# Designing a minibinder against a phasin domain-containing protein

The target is a phasin domain-containing protein from *Magnetospirillum*.

Target sequence: MSNAKIISHERFLMFRSAVELQRAADGLRAMTVAFDRFNQVVDSACEMARTSLIEAEQTLSHRSGRAAEERNRTLDILEQGDIEAMIAERDRLLLAQDRDCRTCPDYAPARPDGCRRSLIDCPNVQPG

Starting minibinder, 64 residues: SPREREIETLNKQRRDTLSLALLLIDLVRGAGEGAPEAEREIREAHRELDDALRARIEELRAAA

Modelled complex:
Amino acid sequence: MSNAKIISHERFLMFRSAVELQRAADGLRAMTVAFDRFNQVVDSACEMARTSLIEAEQTLSHRSGRAAEERNRTLDILEQGDIEAMIAERDRLLLAQDRDCRTCPDYAPARPDGCRRSLIDCPNVQPG
Amino acid sequence: SPREREIETLNKQRRDTLSLALLLIDLVRGAGEGAPEAEREIREAHRELDDALRARIEELRAAA
């Protein structure tokens, strides 16, 4: 009786410890799965933005004839992976797409890029 | 204490992942087709992550 009670108590404490370890492991696994899903969503959002920025830059360069330097600037920002810089570049390019460059005072159809300014100097792309 | 330091680390992760989620939502809103679905996925994935982080914090606070 007393040996069985002592052994039963020790086995109970070990069982409780195993249950607590299993609960902690389940919690760590749940956090790991959630982090993995969040990282996958981060990667998808960045890829969507990369595609959108490349398309916007190509459209703007085609319409305005902007120089290859501006394309390289956009690609450099995408390579760095700085999300705040990508948002700023997206906003700059989308704003430039919304204006009709043919009515702009800087429109220069005789130039290879069609514009007297670079994209960085365009007043319609400047933040805020 | 080690427990309080772990809680502080988890709360920092909550702040950092919230900030990142908000930046990602801003990022995808200008992407055109697919943007609403991407925003929903970001919000859902962040909510599930923050729920898991909060659950761990509550476990640490409840431990004697």

Every structure and every outcome described here was computed, not measured, so real experiments could tell a different story.

## L27->Y

L27 sits on the binder's first helix. In the starting design its side chain packed against A49, M86 and I87 of the target, while its backbone formed a hydrogen bond with the target's R90. The mutation replaced this leucine with tyrosine, a larger, aromatic side chain that carries a hydroxyl group.

The variant ranked lower than the starting design, which stayed the working design. The model gave no trustworthy pose for Y27, so there are no new contacts to read. A plausible reason is size: a bulky ring may not fit where a leucine had been nestled among apolar side chains.

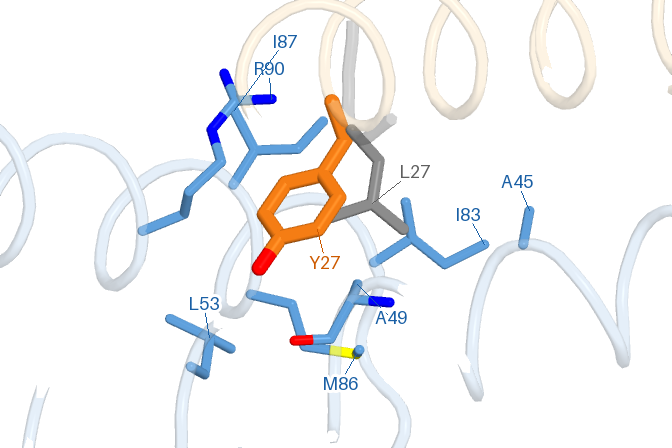
L27->Y, with the old side chain in gray, the new one in orange and target residues including A49, M86, I87 and R90 in blue, the variant laid onto the earlier design's pose. The close-ups each come from a single predicted structure, whose polar contacts are dashed; a bond that most other predictions lack is treated as absent in the text.

## V28->R

The neighboring residue, V28, packed against the target's A45 and M48. Here the small, apolar valine became arginine, which is long and positively charged.

This was a predicted loss, and the mutation was dropped. Again the model could not place the new side chain with confidence. The likely problem is charge, since neither A45 nor M48 offers arginine a partner, and an apolar contact is given up to make room for it.

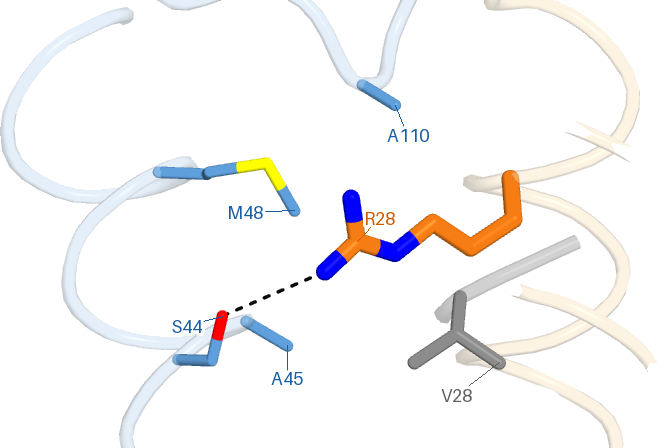
V28->R, shown with target residues S44, A45, M48 and A110.

## R56->F

R56 lies toward the end of the binder's second helix, where it packed on the target's M31. The mutation exchanged the charged arginine for phenylalanine, an aromatic residue that would seem at home beside a methionine.

The variant was predicted to bind worse, and the working design kept R56. No reliable pose came with the prediction, so the contacts can't explain the result.

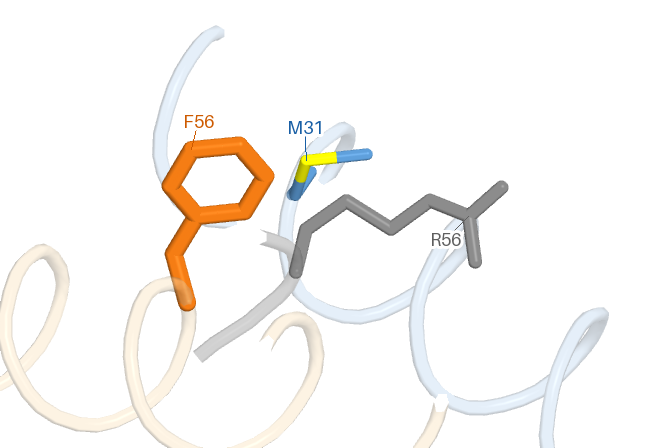
R56->F beside the target's M31, with the variant laid onto the earlier design's pose.

## A52->I

One helical turn before R56, the binder's A52 also packed on the target's M31. Isoleucine is apolar like alanine but considerably larger.

This variant ranked higher and became the working design. I52 still packed on M31, but the whole pose shifted. Elsewhere, the binder's R14 gained a salt bridge with the target's D113, and its L18 now packed on L119 and I120. The extra apolar bulk may have helped directly, but the shift in pose brought so much else that the cause can't be pinned to the side chain alone.

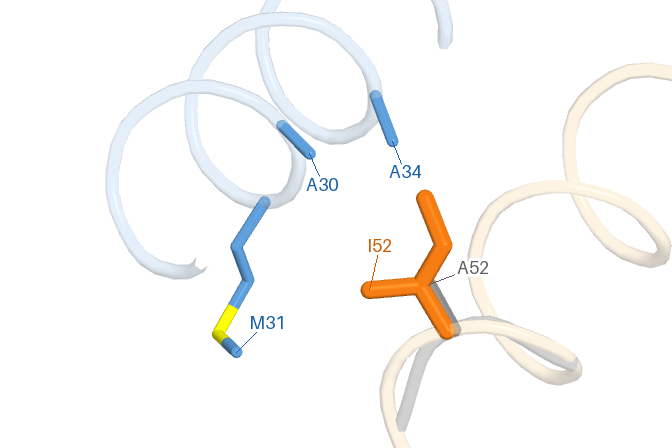
A52->I, shown with target residues A30, M31 and A34, the old binder laid onto the new pose.

## D16->R

D16, on the first helix, was at most a marginal neighbor of the target's R90. The mutation reversed its charge, from negative aspartate to positive arginine.

A predicted gain followed, and R16 was carried forward. The new side chain formed a salt bridge with the target's E84 and packed on I87. Opposite charges offer a simple explanation: arginine has an acidic partner here, whereas aspartate had made no firm contact.

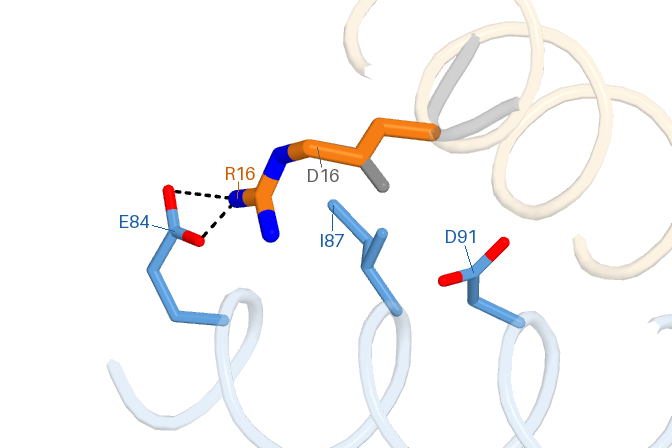
D16->R, shown with target residues E84, I87 and D91.

## H46->Q

In the working design, the binder's H46, in the middle of the second helix, packed on the target's F38 and I120. Glutamine is also polar, but it lacks histidine's aromatic ring.

The ranking hardly moved, and the working design kept its histidine. Q46 still packed on F38 but no longer on I120. It seems that the contact with I120 contributed little at this position, or that its loss was made up elsewhere.

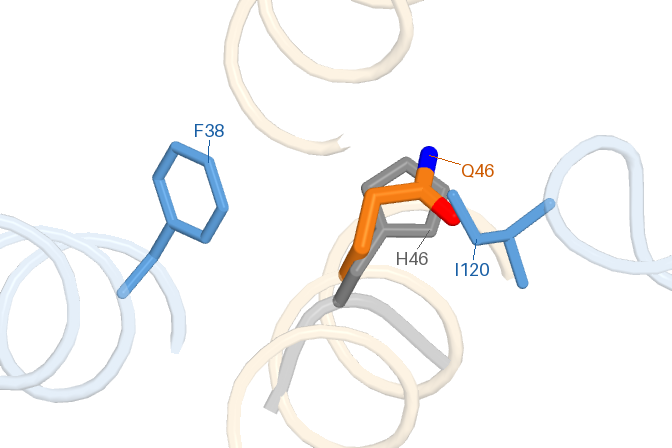
H46->Q, shown with target residues F38 and I120.

## L49->A

L49 faces an apolar patch of the target, where it packed on A34, F35 and F38. Alanine keeps the apolar character but removes most of the side chain.

The variant ranked far lower, and L49 stayed. The model did not settle on a dependable pose. The probable reason is lost bulk: alanine is too short to cover much of the surface that leucine had covered.

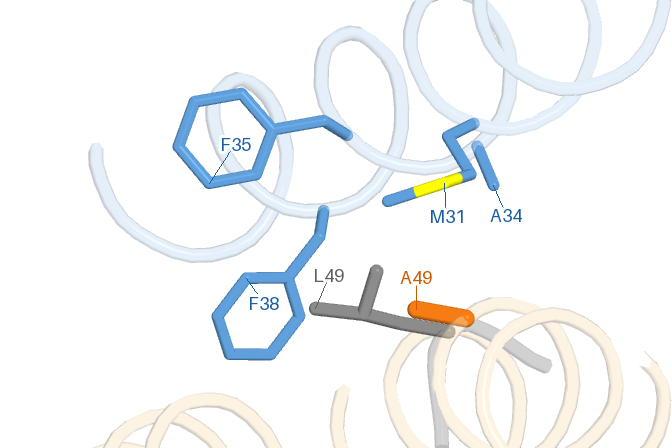
L49->A, shown with target residues M31, A34, F35 and F38.

## L24->V

The first-helix residue L24 packed on the target's V42 and A45. Valine is a milder change than alanine would be, apolar still and only slightly smaller.

There was no real difference in rank, so the working design was left as it was. V24 only grazed V42 and A45, yet two other binder residues picked up contacts: L23 with the target's T74, and L53 with F35. Those gains may have offset the weaker packing at position 24.

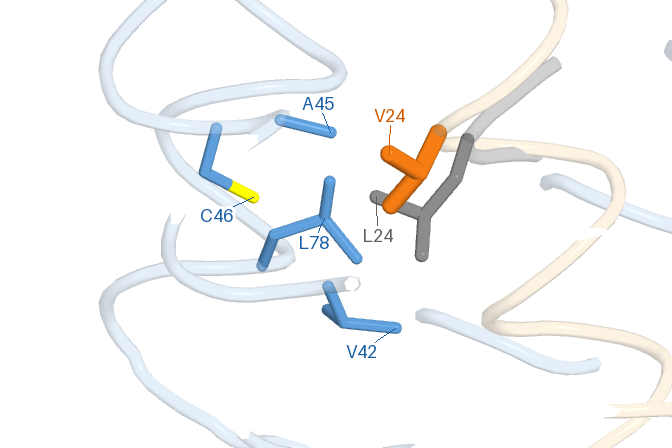
L24->V, shown with target residues V42, A45, C46 and L78.

## L23->Y

Next to L24, the binder's L23 packed on the target's M86. The mutation introduced tyrosine, which is larger and combines an aromatic ring with a polar hydroxyl.

The variant was predicted to bind better, and Y23 joined the working design. It kept the contact with M86 and added one with E89, while the binder's L53 gained packing on F35. A larger side chain with both apolar and polar parts plausibly suits a spot where a methionine and a glutamate lie close together.

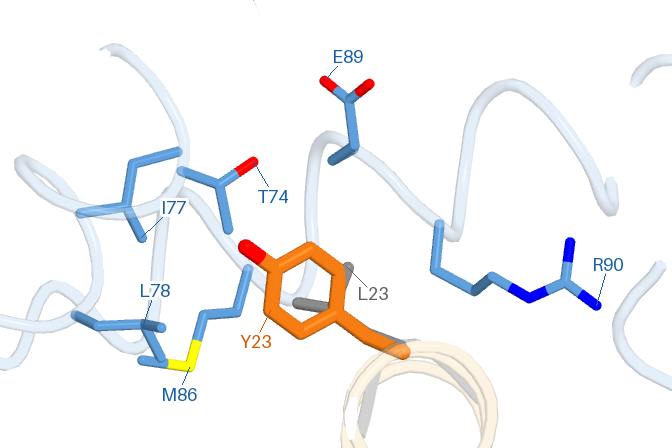
L23->Y, shown with target residues T74, I77, L78, M86, E89 and R90.

## I52->A

This mutation returned position 52 to its original alanine, now with R16 and Y23 in place. Before the change, I52 packed on the target's A30 and M31.

The two versions ranked about level, and the working design retained isoleucine. A52 kept M31 but lost A30. In this setting, the added bulk of isoleucine appears to be worth little by itself, which leaves open how much of the earlier gain came from the accompanying shift in pose.

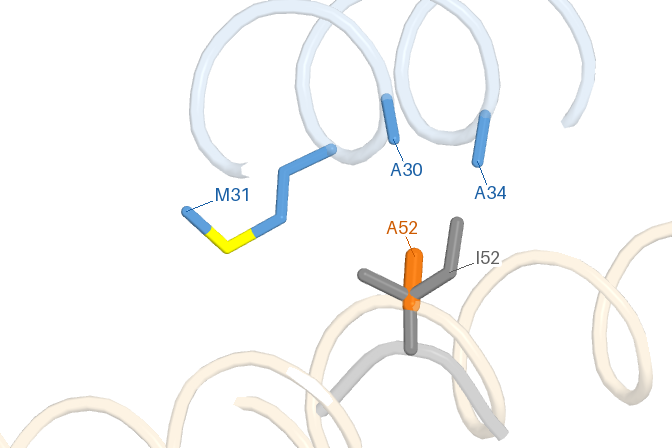
I52->A, shown with target residues A30, M31 and A34.

## Y23->E

Y23 packed on the target's M86 and E89. Glutamate in its place removes the aromatic ring and adds a negative charge.

The predicted loss was large, and tyrosine stayed. The model offered no pose firm enough to interpret. Still, charge gives a likely reason: a glutamate here would sit near the target's own E89, and like charges repel.

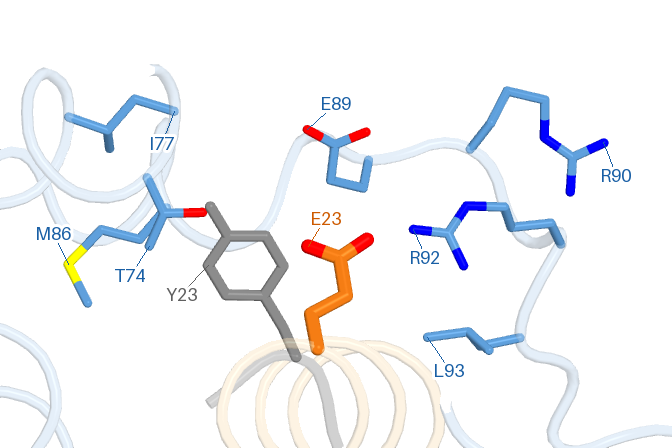
Y23->E, shown with target residues including T74, I77, M86, E89 and R90.

## L49->M

Position 49 came up again, this time with methionine, an apolar residue of roughly leucine's size but with a more flexible chain. L49 was still packing on the target's A34, F35 and F38.

This variant ranked lower, so leucine remained. M49 touched the same three target residues, so the contacts do not account for the drop. The cost of holding a more flexible side chain in place is one possibility.

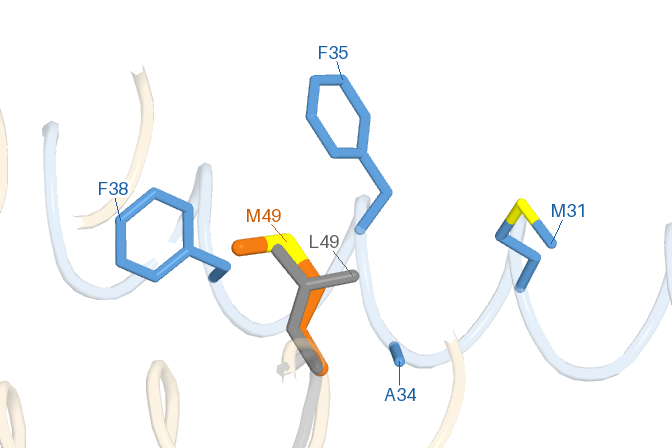
L49->M, shown with target residues M31, A34, F35 and F38.

## A38->D

A38, near the start of the second helix, packed on the target's M48. Aspartate is somewhat larger and negatively charged.

The variant fell far below the working design, which kept A38. D38 remained against M48, but contacts disappeared elsewhere: the binder's L24 lost C46, V28 lost A45, and the backbone of G30 lost its hydrogen bond to S52. A charged group is a poor match for an apolar methionine, and that mismatch may have disturbed the surrounding packing.

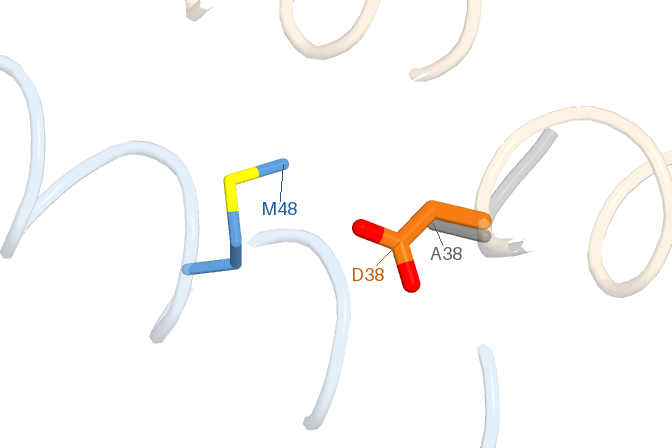
A38->D beside the target's M48.

## R14->N

R14, on the first helix, held a salt bridge with the target's D113. Asparagine is polar but shorter, and it carries no charge.

A large predicted loss followed, and arginine was retained. No confident placement of N14 emerged. The simplest inference is that an uncharged residue cannot replace the salt bridge with D113.

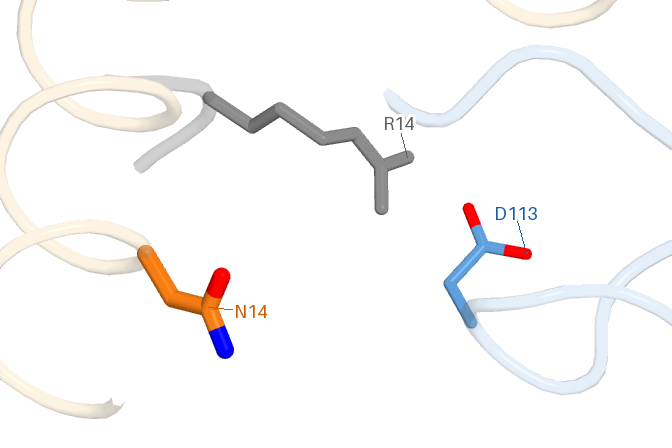
R14->N beside the target's D113, with the variant laid onto the earlier design's pose.

## R16->A

Here the arginine introduced earlier at position 16 was cut back to alanine. R16 had been forming a salt bridge with the target's E84 and packing on I87.

The variant was predicted to bind much worse, so R16 stayed. A16 still met I87, and the binder's Q13 gained a contact with F35, but the link to E84 was gone. That points to the charge pairing as the more valuable part of R16's role.

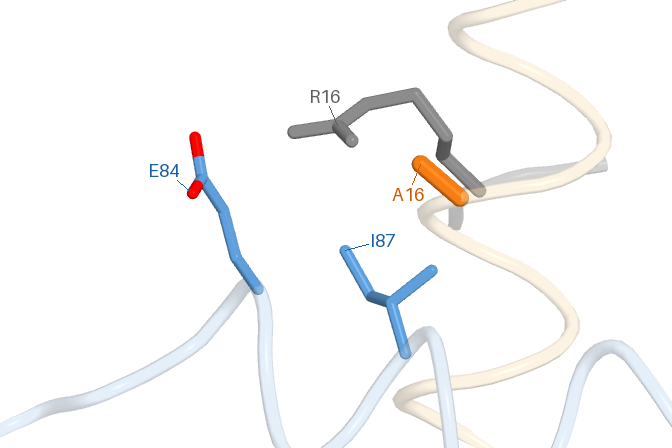
R16->A, shown with target residues E84 and I87.

## L20->M

L20 packed on the target's V42, I83 and M86 from the first helix. The mutation to methionine kept the position apolar while making the side chain more flexible.

It ranked far lower, and the working design held on to leucine. The contacts do not explain why. M20 gave up M86 but reached F38, V42, I83 and I87, and the binder's E44 even gained a salt bridge with the target's R37.

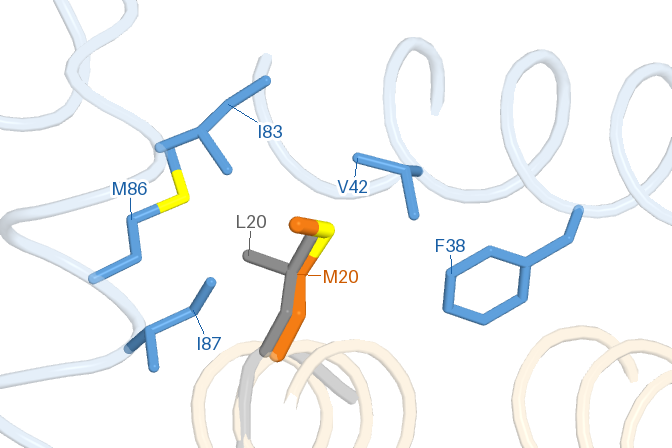
L20->M, shown with target residues F38, V42, I83, M86 and I87.

## R29->F

Near the end of the first helix, the side chain of R29 made a hydrogen bond to the backbone of the target's P127. Phenylalanine can't make that bond, though it could offer an apolar ring instead.

The outcome was close to neutral, and R29 was kept. F29 found no lasting contact with the target, and the hydrogen bond from G30's backbone to S52 was lost too. Neither hydrogen bond, then, seems to carry much weight in the prediction.

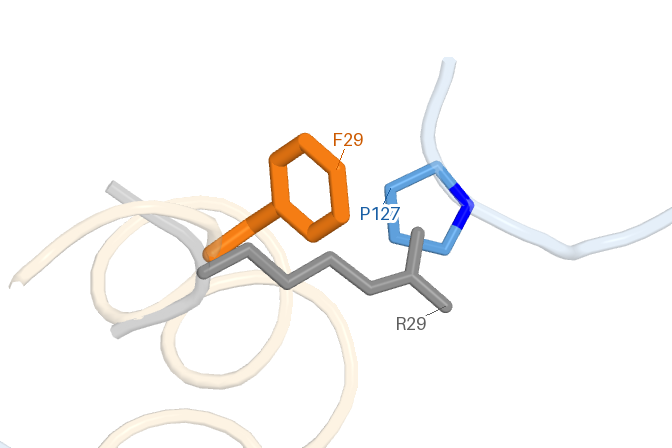
R29->F beside the target's P127.

## R54->F

R54, on the second helix, had a mixed environment: a salt bridge with the target's D113, but also the like charge of R111 nearby. The mutation swapped it for an uncharged aromatic residue.

The variant ranked on a par with the working design, which was left unchanged. F54 packed on P112 and D113. Losing the salt bridge may have been balanced by the new packing and by relief from R111's repulsion.

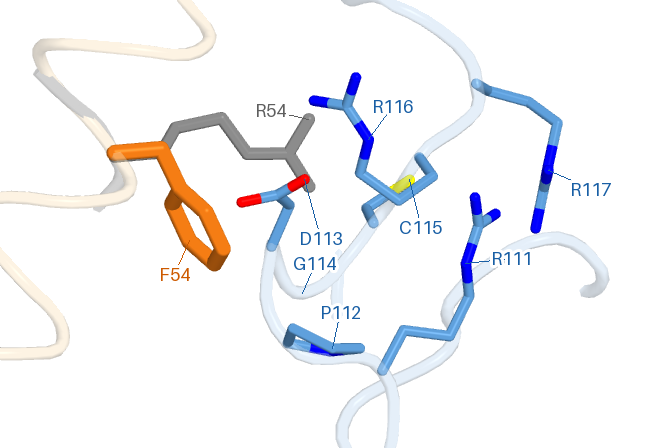
R54->F, shown with target residues R111 to R117.

## The final design

The best design overall carries three mutations relative to the start: D16->R, L23->Y and A52->I. It ranked far better than the starting design, and its predicted interface is a confident one.

Final sequence: SPREREIETLNKQRRRTLSLALYLIDLVRGAGEGAPEAEREIREAHRELDDILRARIEELRAAA

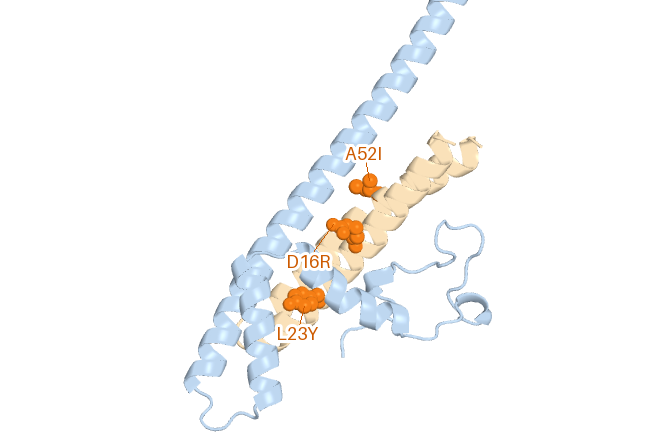
The whole final complex, with the target in pale blue, the binder in pale orange and the side chains that differ from the start as orange spheres.

## What this target wants from a binder

The predictions favor an apolar core read from both binder helices, with well-chosen charges around it. At positions 20 and 49, leucine is the side chain to keep: methionine ranked lower at both, and alanine did much worse at 49. Position 27 also favors leucine over tyrosine. Position 24 is more forgiving, since valine did about as well. Where the binder meets the target's A45 and M48, small uncharged residues are the safer choice: V28 outranked arginine, and A38 far outranked aspartate.

Charge pays where the target supplies an opposite partner. Arginine is favored at position 14, facing D113, and at position 16, facing E84. Position 23 prefers tyrosine, which can lie against M86 and E89; leucine ranked lower there, and glutamate much lower.

Other positions give weaker guidance. Isoleucine at 52 arrived with a gain, but alanine later matched it, so its bulk is not clearly required. Positions 29, 46 and 54 each tolerated the one substitution tried. At 56, arginine outranked phenylalanine for reasons the model does not reveal.

The main things to avoid are charges set against apolar surface, acidic residues near the target's E89, and trimming the leucine that covers F35 and F38. Even a change that preserves contacts can rank lower, as methionine did at 49, so a list of contacts is a guide to this interface, not a guarantee.